Q: How can a helical minibinder cover a surface that mixes exposed hydrocarbon, charged side chains and loop backbone needing polar partners? The target is a winged helix-turn-helix domain-containing protein from Micrococcaceae.

Target sequence: MSNILMNRTRSQIVRFLLKNGPSTCGEIGAELQASTSTIRRQLNFLGNAGLVQRASNQFTASPENVQRQTDDFAATFHCPVMQQDGLAPMN

Starting binder: MLSEEEKLARRLARKLRRAARKYRRLEKAGEISFEQAKQNLKADFTLAMLEIAEQLKLDQEKVAKAVTKEYNRLLKEMEEEYAAEQ

This is the structural model for those sequences.
Amino acid sequence: MSNILMNRTRSQIVRFLLKNGPSTCGEIGAELQASTSTIRRQLNFLGNAGLVQRASNQFTASPENVQRQTDDFAATFHCPVMQQDGLAPMN
Amino acid sequence: MLSEEEKLARRLARKLRRAARKYRRLEKAGEISFEQAKQNLKADFTLAMLEIAEQLKLDQEKVAKAVTKEYNRLLKEMEEEYAAEQ
């Protein structure tokens, strides 16, 4: 199963947003040296997947949803990520 | 000569080691809780995985395995050290 973050532009956008916080499409495009139309299209994909949220003209990444996606990415390689929460259902 | 995969894996592993030391120092100083230190390390691991995902022409599995093993080692080390200090 392919992961939505197995795309150079999408992973770069998400990483930029996690590091820099709320950013405009123009700011992302300037950093990645990509057109705003390209960035907008990828932000729409990310938004539909729940990894990015739009507020006014700015976009933010959901750290929790991105973590789930990266854990899924690691799982495709059979690399179990150690869980921090000691709570299995009751635990 | 190191492969591109090994170079990336080593760089990301070093970043995680430095981050783990930083967060433990902050936690010991009382600036963050131990749970926050672990959450911060996981966030750095997430960023490392995203950097690997960008590298479509590399053997991503090789890099991801190495970096995940280092993250797991650091988390276990942090938990053992913390438990011994309680």
């Amino acid at each position: 199963m392919s992961n939505i973050l197995m795309n150079r532009t999408r992973s770069q956008i998400v990483r930029f947003l996690l590091k820099n916080g709320p950013s405009t499409c123009g700011e992302i495009g300037a950093e990645l040296q990509a057109s705003t139309s390209t960035i907008r299209r990828q932000l729409n994909f990310l938004g539909n997947a729940g990894l990015v949220q739009r507020a006014s003209n700015q976009f933010t990444a959901s750290p929790e949803n991105v973590q789930r996606q990266t854990d899924d990415f690691a799982a495709t390689f059979h690399c179990p990520v150690m869980q921090q929460d000691g709570l299995a259902p009751m635990n | 000569m190191l492969s591109e995969e090994e170079k990336l894996a080593r760089r990301l592993a070093r970043k995680l080691r430095r981050a783990a030391r930083k967060y433990r120092r902050l936690e010991k100083a009382g600036e963050i809780s131990f749970e926050q230190a672990k959450q911060n390390l996981k966030a750095d691991f997430t960023l490392a995985m995203l950097e690997i995902a960008e590298q479509l022409k590399l053997d991503q599995e090789k890099v991801a395995k190495a970096v995940t093993k280092e993250y797991n080692r650091l988390l276990k080390e942090m938990e053992e050290e913390y438990a011994a200090e309680q």

A: The binder lays its second and third helices across the target's helices and neighbouring loops. Every structure and outcome here is computed rather than measured. Each candidate makes replacements in the best design so far and is compared with it.

Q: What does I52Y+E54N do? On the binder's second helix, I52 touches target F73, while E54 touches target Q12 and forms a salt bridge with R15.

A: It is predicted to diminish binding sharply, so the starting design stays. No reliable pose emerges. Lost charge pairing or crowding by tyrosine could be responsible.

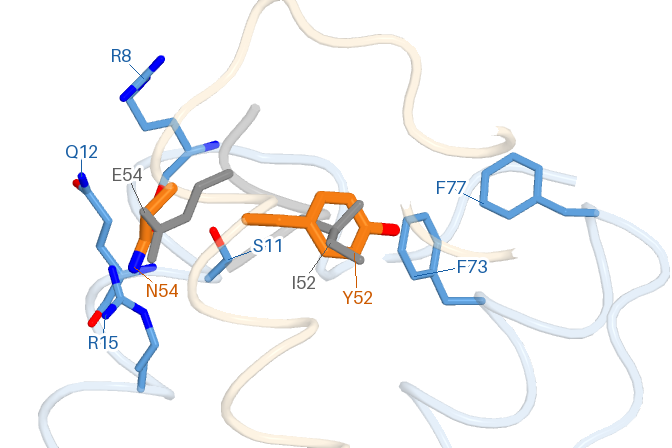
I52Y+E54N is overlaid on the earlier pose near target R15 and F73, with old side chains gray, new ones orange and target residues blue. Each close-up shows one of several predicted models, with close polar atoms joined by dashes; the text follows the consensus of the predictions, so the two can differ.

Q: And A53M, on the same helix, where alanine touches only target F73?

A: Predicted binding is greatly improved, and this becomes the best design so far. Methionine keeps F73 and reaches target L5 and M6, probably filling hydrophobic space that alanine leaves empty.

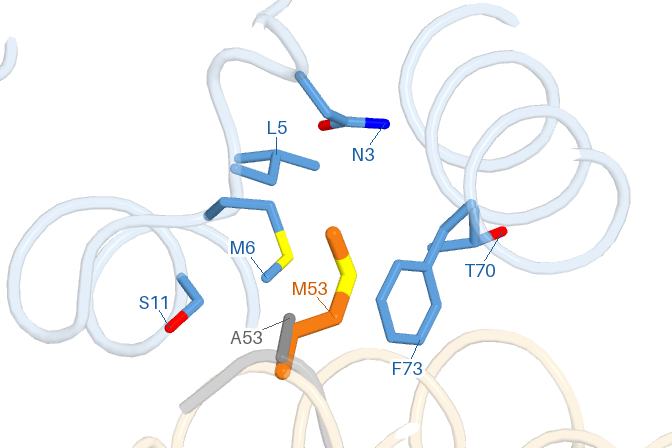
A53M is shown with target L5, M6 and F73.

Q: Binder L50 nestles against target V14, R15, V66 and T70. What about L50F?

A: It ranks far lower and is dropped. The complex cannot be modelled with confidence; a broad, rigid ring may fit poorly where leucine sits.

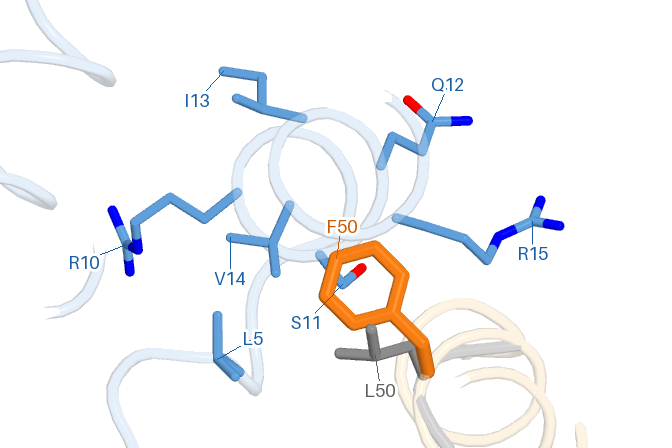
L50F is overlaid on the earlier pose beside target S11, V14 and R15.

Q: How does E51T+E54L fare? Binder E51 grazes target R15, and E54 pairs with that arginine.

A: The pair is predicted to be damaging and is not kept. T51 hydrogen-bonds to R15, and L54 lies against target R8, S11 and Q12. These contacts probably cannot make up for the missing salt bridge.

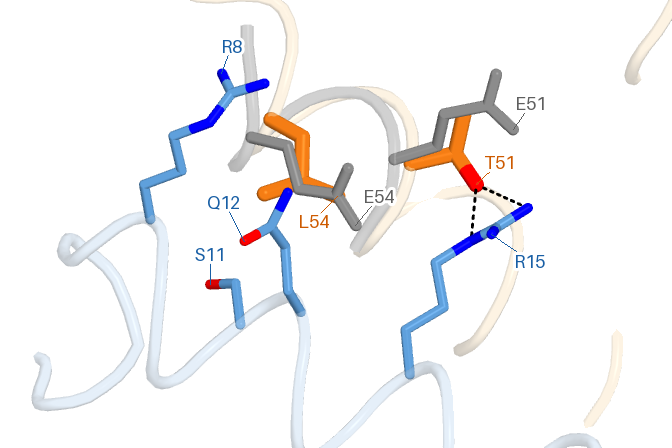
E51T+E54L is shown with target R8, S11, Q12 and R15.

Q: What about E35R+T68V? Binder E35 has no steady partner, while T68, on the third helix, rests on target C79 and V81.

A: This candidate is predicted to stabilize the complex, and both replacements carry forward. R35 only brushes target G86, and V68 keeps threonine's partners. Trading a hydroxyl for a methyl plausibly suits this nonpolar patch, though neither replacement is assessed alone.

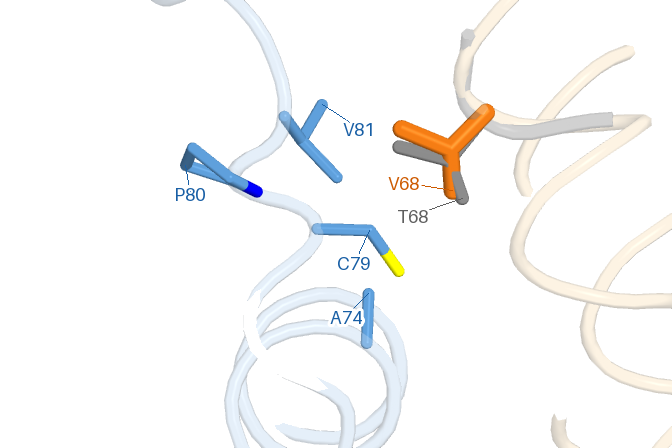
T68V is shown with target C79 and V81.

Q: And E54Y+N72P? Binder E54 pairs with target R15, and N72 hydrogen-bonds to the backbone of target P80 and M82.

A: Predicted binding is severely reduced, so both are discarded. Y54 touches target R8, S11 and Q12 without a salt bridge, and P72 merely grazes C79. Proline cannot supply those hydrogen bonds and may also distort the third helix.

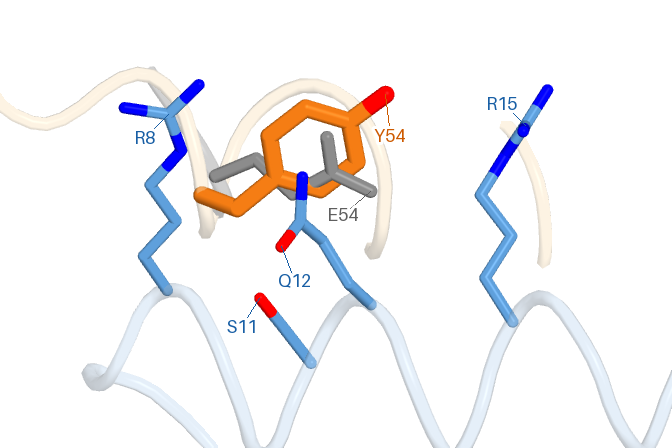
E54Y is shown with target R8, S11, Q12 and R15.

Q: What happens with L50F+V68A? The binder's leucine sits by target V14 and V66, its valine on C79 and V81.

A: The candidate ranks much lower and is set aside. F50 spreads to target L5, S11 and L18 but leaves T70, while A68 loses V81. Since L50F is also unfavorable alone, the ring is a likely culprit despite its wider reach.

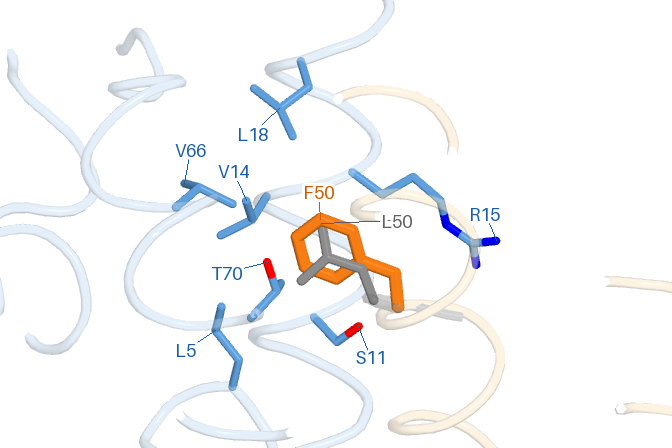
L50F is shown among target L5, S11, V14, R15, L18 and V66.

Q: Binder L75, on the third helix, touches target M82 and Q84. What does L75W do?

A: Predicted binding is essentially unchanged, and leucine stays. Tryptophan adds target Q83, but binder K38 and Y71 lose their hydrogen bonds to Q84, so gains and losses may cancel.

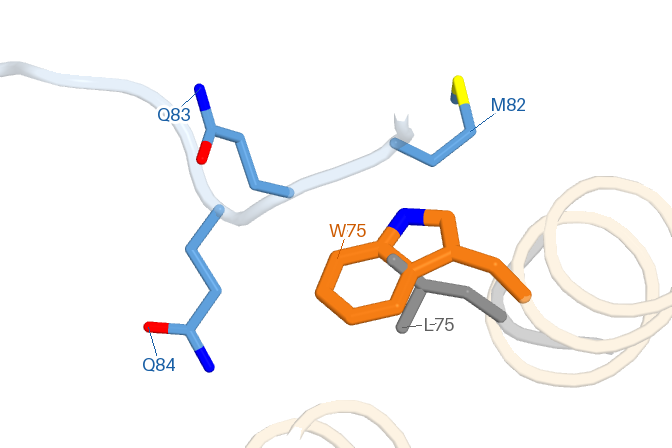
L75W is shown with target M82, Q83 and Q84.

Q: How about K57E+A64V? K57, in the binder's loop, has no lasting contact, and A64, on the third helix, touches target F77.

A: Together they are predicted to boost binding, giving a new best design so far. E57 forms a salt bridge with target R8, and V64 contacts target F73, A74, F77 and C79. Charge complementarity and fuller hydrophobic packing could both contribute.

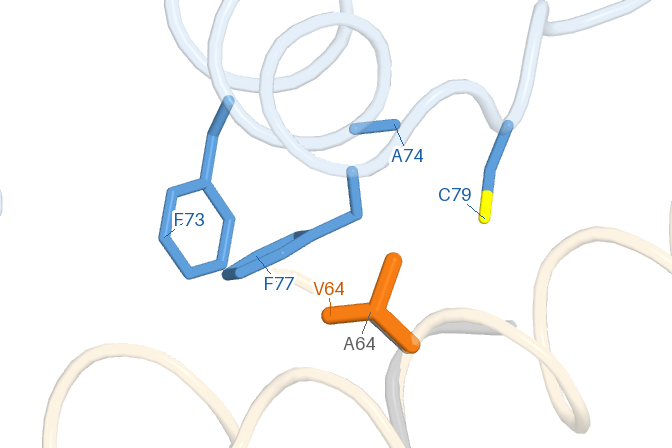
A64V is shown with target F73, A74, F77 and C79.

Q: And K42Y+A43S, on the second helix? Binder K42 pairs with target D71, and A43 skims Q67.

A: They are predicted to be tolerated, with no clear gain, and are not adopted. Y42 hydrogen-bonds to D71 and leans on Q67, perhaps compensating for the salt bridge. S43 remains peripheral.

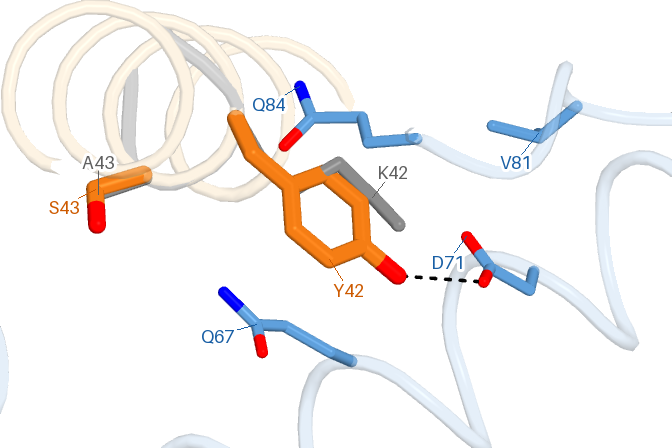
K42Y+A43S is shown near target Q67 and D71.

Q: What does E61M+N72Y do? Binder E61 lies against target F77, and N72 bonds to the backbone of target P80 and M82.

A: It is predicted to destabilize the complex and is rejected. M61 still touches F77, and Y72 keeps the backbone bonds, but binder V68 and Y71 lose target V81. The larger tyrosine may displace that loop, although E61M could also matter.

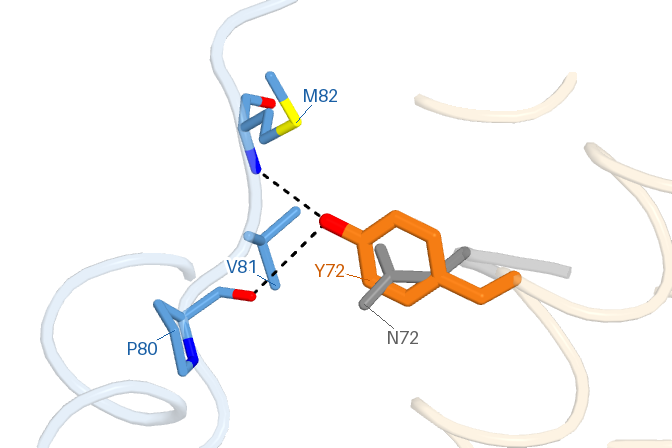
N72Y is shown with target P80, V81 and M82.

Q: Consider M53L+Y71R. Binder M53 contacts target L5, M6 and F73, while Y71 touches V81 and hydrogen-bonds to Q84.

A: This ranks about level, leaving the best design so far in place. L53 keeps the same partners, suggesting that another sizeable aliphatic side chain can serve. R71 gives up tyrosine's contacts but bonds to the backbone of target M82.

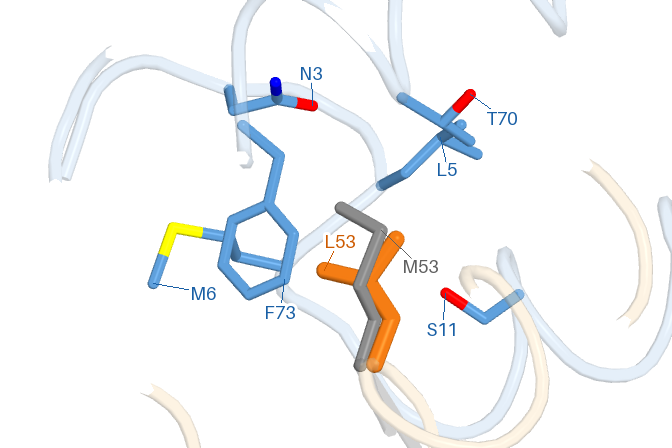
M53L is shown with target L5, M6 and F73.

Q: What about L47E+L56N? Binder L47, on the second helix, covers target R15, L18 and K19, and L56, in the loop, touches M6.

A: Predicted binding is reduced, and both leucines stay. E47 gains a salt bridge to R15 but loses L18 and K19, while N56 has no stable partner. The new charge pair apparently does not repay the lost hydrophobic contact.

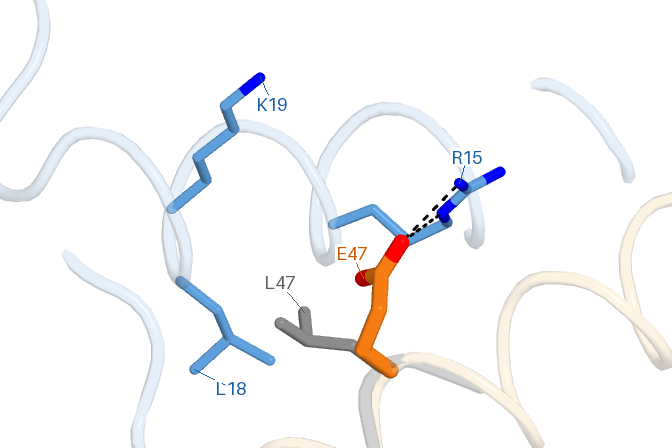
L47E is shown with target R15, L18 and K19.

Q: And L50Q+Y71I? Binder L50 sits among target V14, R15, V66 and T70, and Y71 meets V81 and Q84.

A: The combination is predicted to be highly damaging and is dropped. Q50 makes a backbone hydrogen bond with target S11 but loses V14 and T70; I71 keeps only V81. A polar amide probably suits leucine's niche poorly, though the lost Q84 bond may contribute.

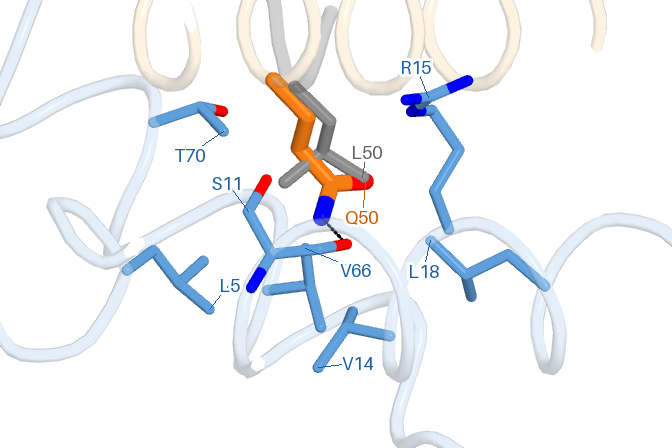
L50Q is shown with target S11, V14, R15, V66 and T70.

Q: What happens with M53A+V64A? Binder M53 reaches target L5, M6 and F73, and V64 spans F73, A74, F77 and C79.

A: Restoring the alanines is predicted to diminish binding, so the larger residues remain. A53 retains only F73 and A64 only F77, which supports the idea that this hydrophobic surface needs filling.

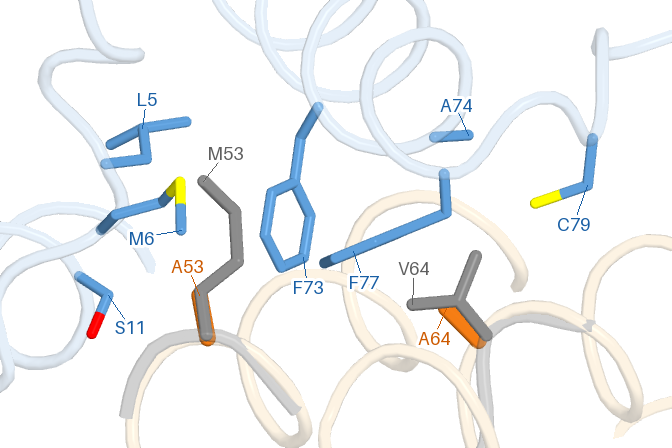
M53A+V64A is shown with target L5, M6, F73, A74, F77 and C79.

Q: How does E57Q+N72I fare? Binder E57 pairs with target R8, and N72 holds the backbone of target P80 and M82.

A: It ranks lower and is not kept. Q57 retains a hydrogen bond to R8 without the charge pairing, and I72, whose side chain cannot hydrogen-bond, loses steady contact. Either loss could explain the result.

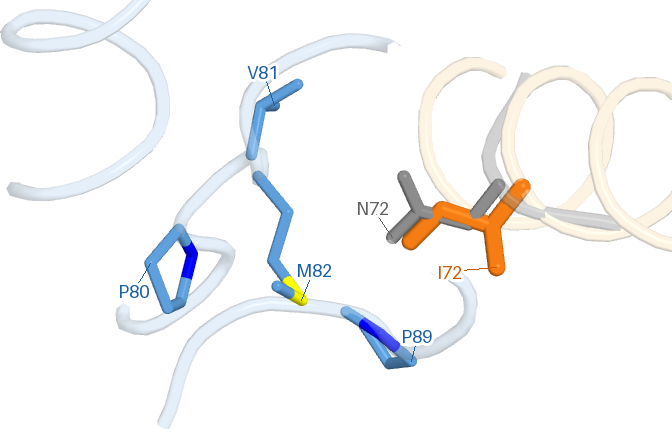
N72I is shown with target P80, V81 and M82.

Q: Which design is best overall?

A: The one carrying E35R+A53M+K57E+A64V+T68V. It ranks far higher than the start, and its interface is predicted with confidence.

Final binder: MLSEEEKLARRLARKLRRAARKYRRLEKAGEISFRQAKQNLKADFTLAMLEIMEQLELDQEKVVKAVVKEYNRLLKEMEEEYAAEQ

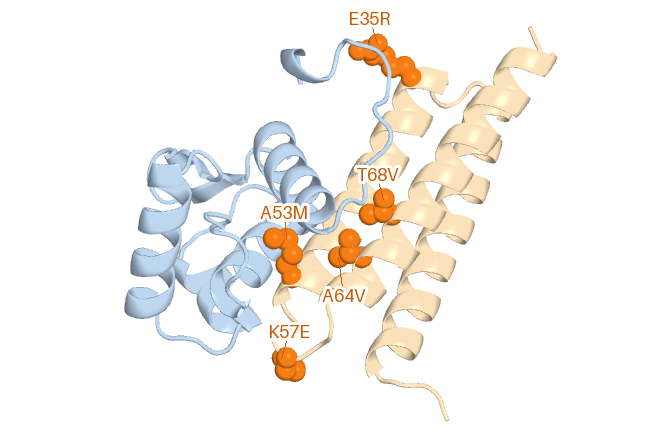
The whole final complex shows the target in pale blue and the binder in pale orange, with side chains that differ from the start as orange spheres.

Q: What does this target want from a binder?

A: The predictions favor well-fitted aliphatic side chains at the centre: leucine at binder position 50, against target V14 and V66, and methionine, or possibly leucine, at 53, reaching target L5, M6 and F73. With evidence only from paired replacements, they also favor valines at binder 64 and 68 along the target's F73 to V81 stretch, and leucines at 47 and 56.

Around that core, they favor glutamates at binder 54 and 57 facing target R15 and R8, and asparagine at 72 for the target's loop backbone, again judged from pairs. Binder positions 42 and 75 appear more forgiving. The predictions argue against phenylalanine at 50 and alanine at 53, and more tentatively against polar residues in place of the contacting leucines, removal of those glutamates' charges, and proline in the third helix.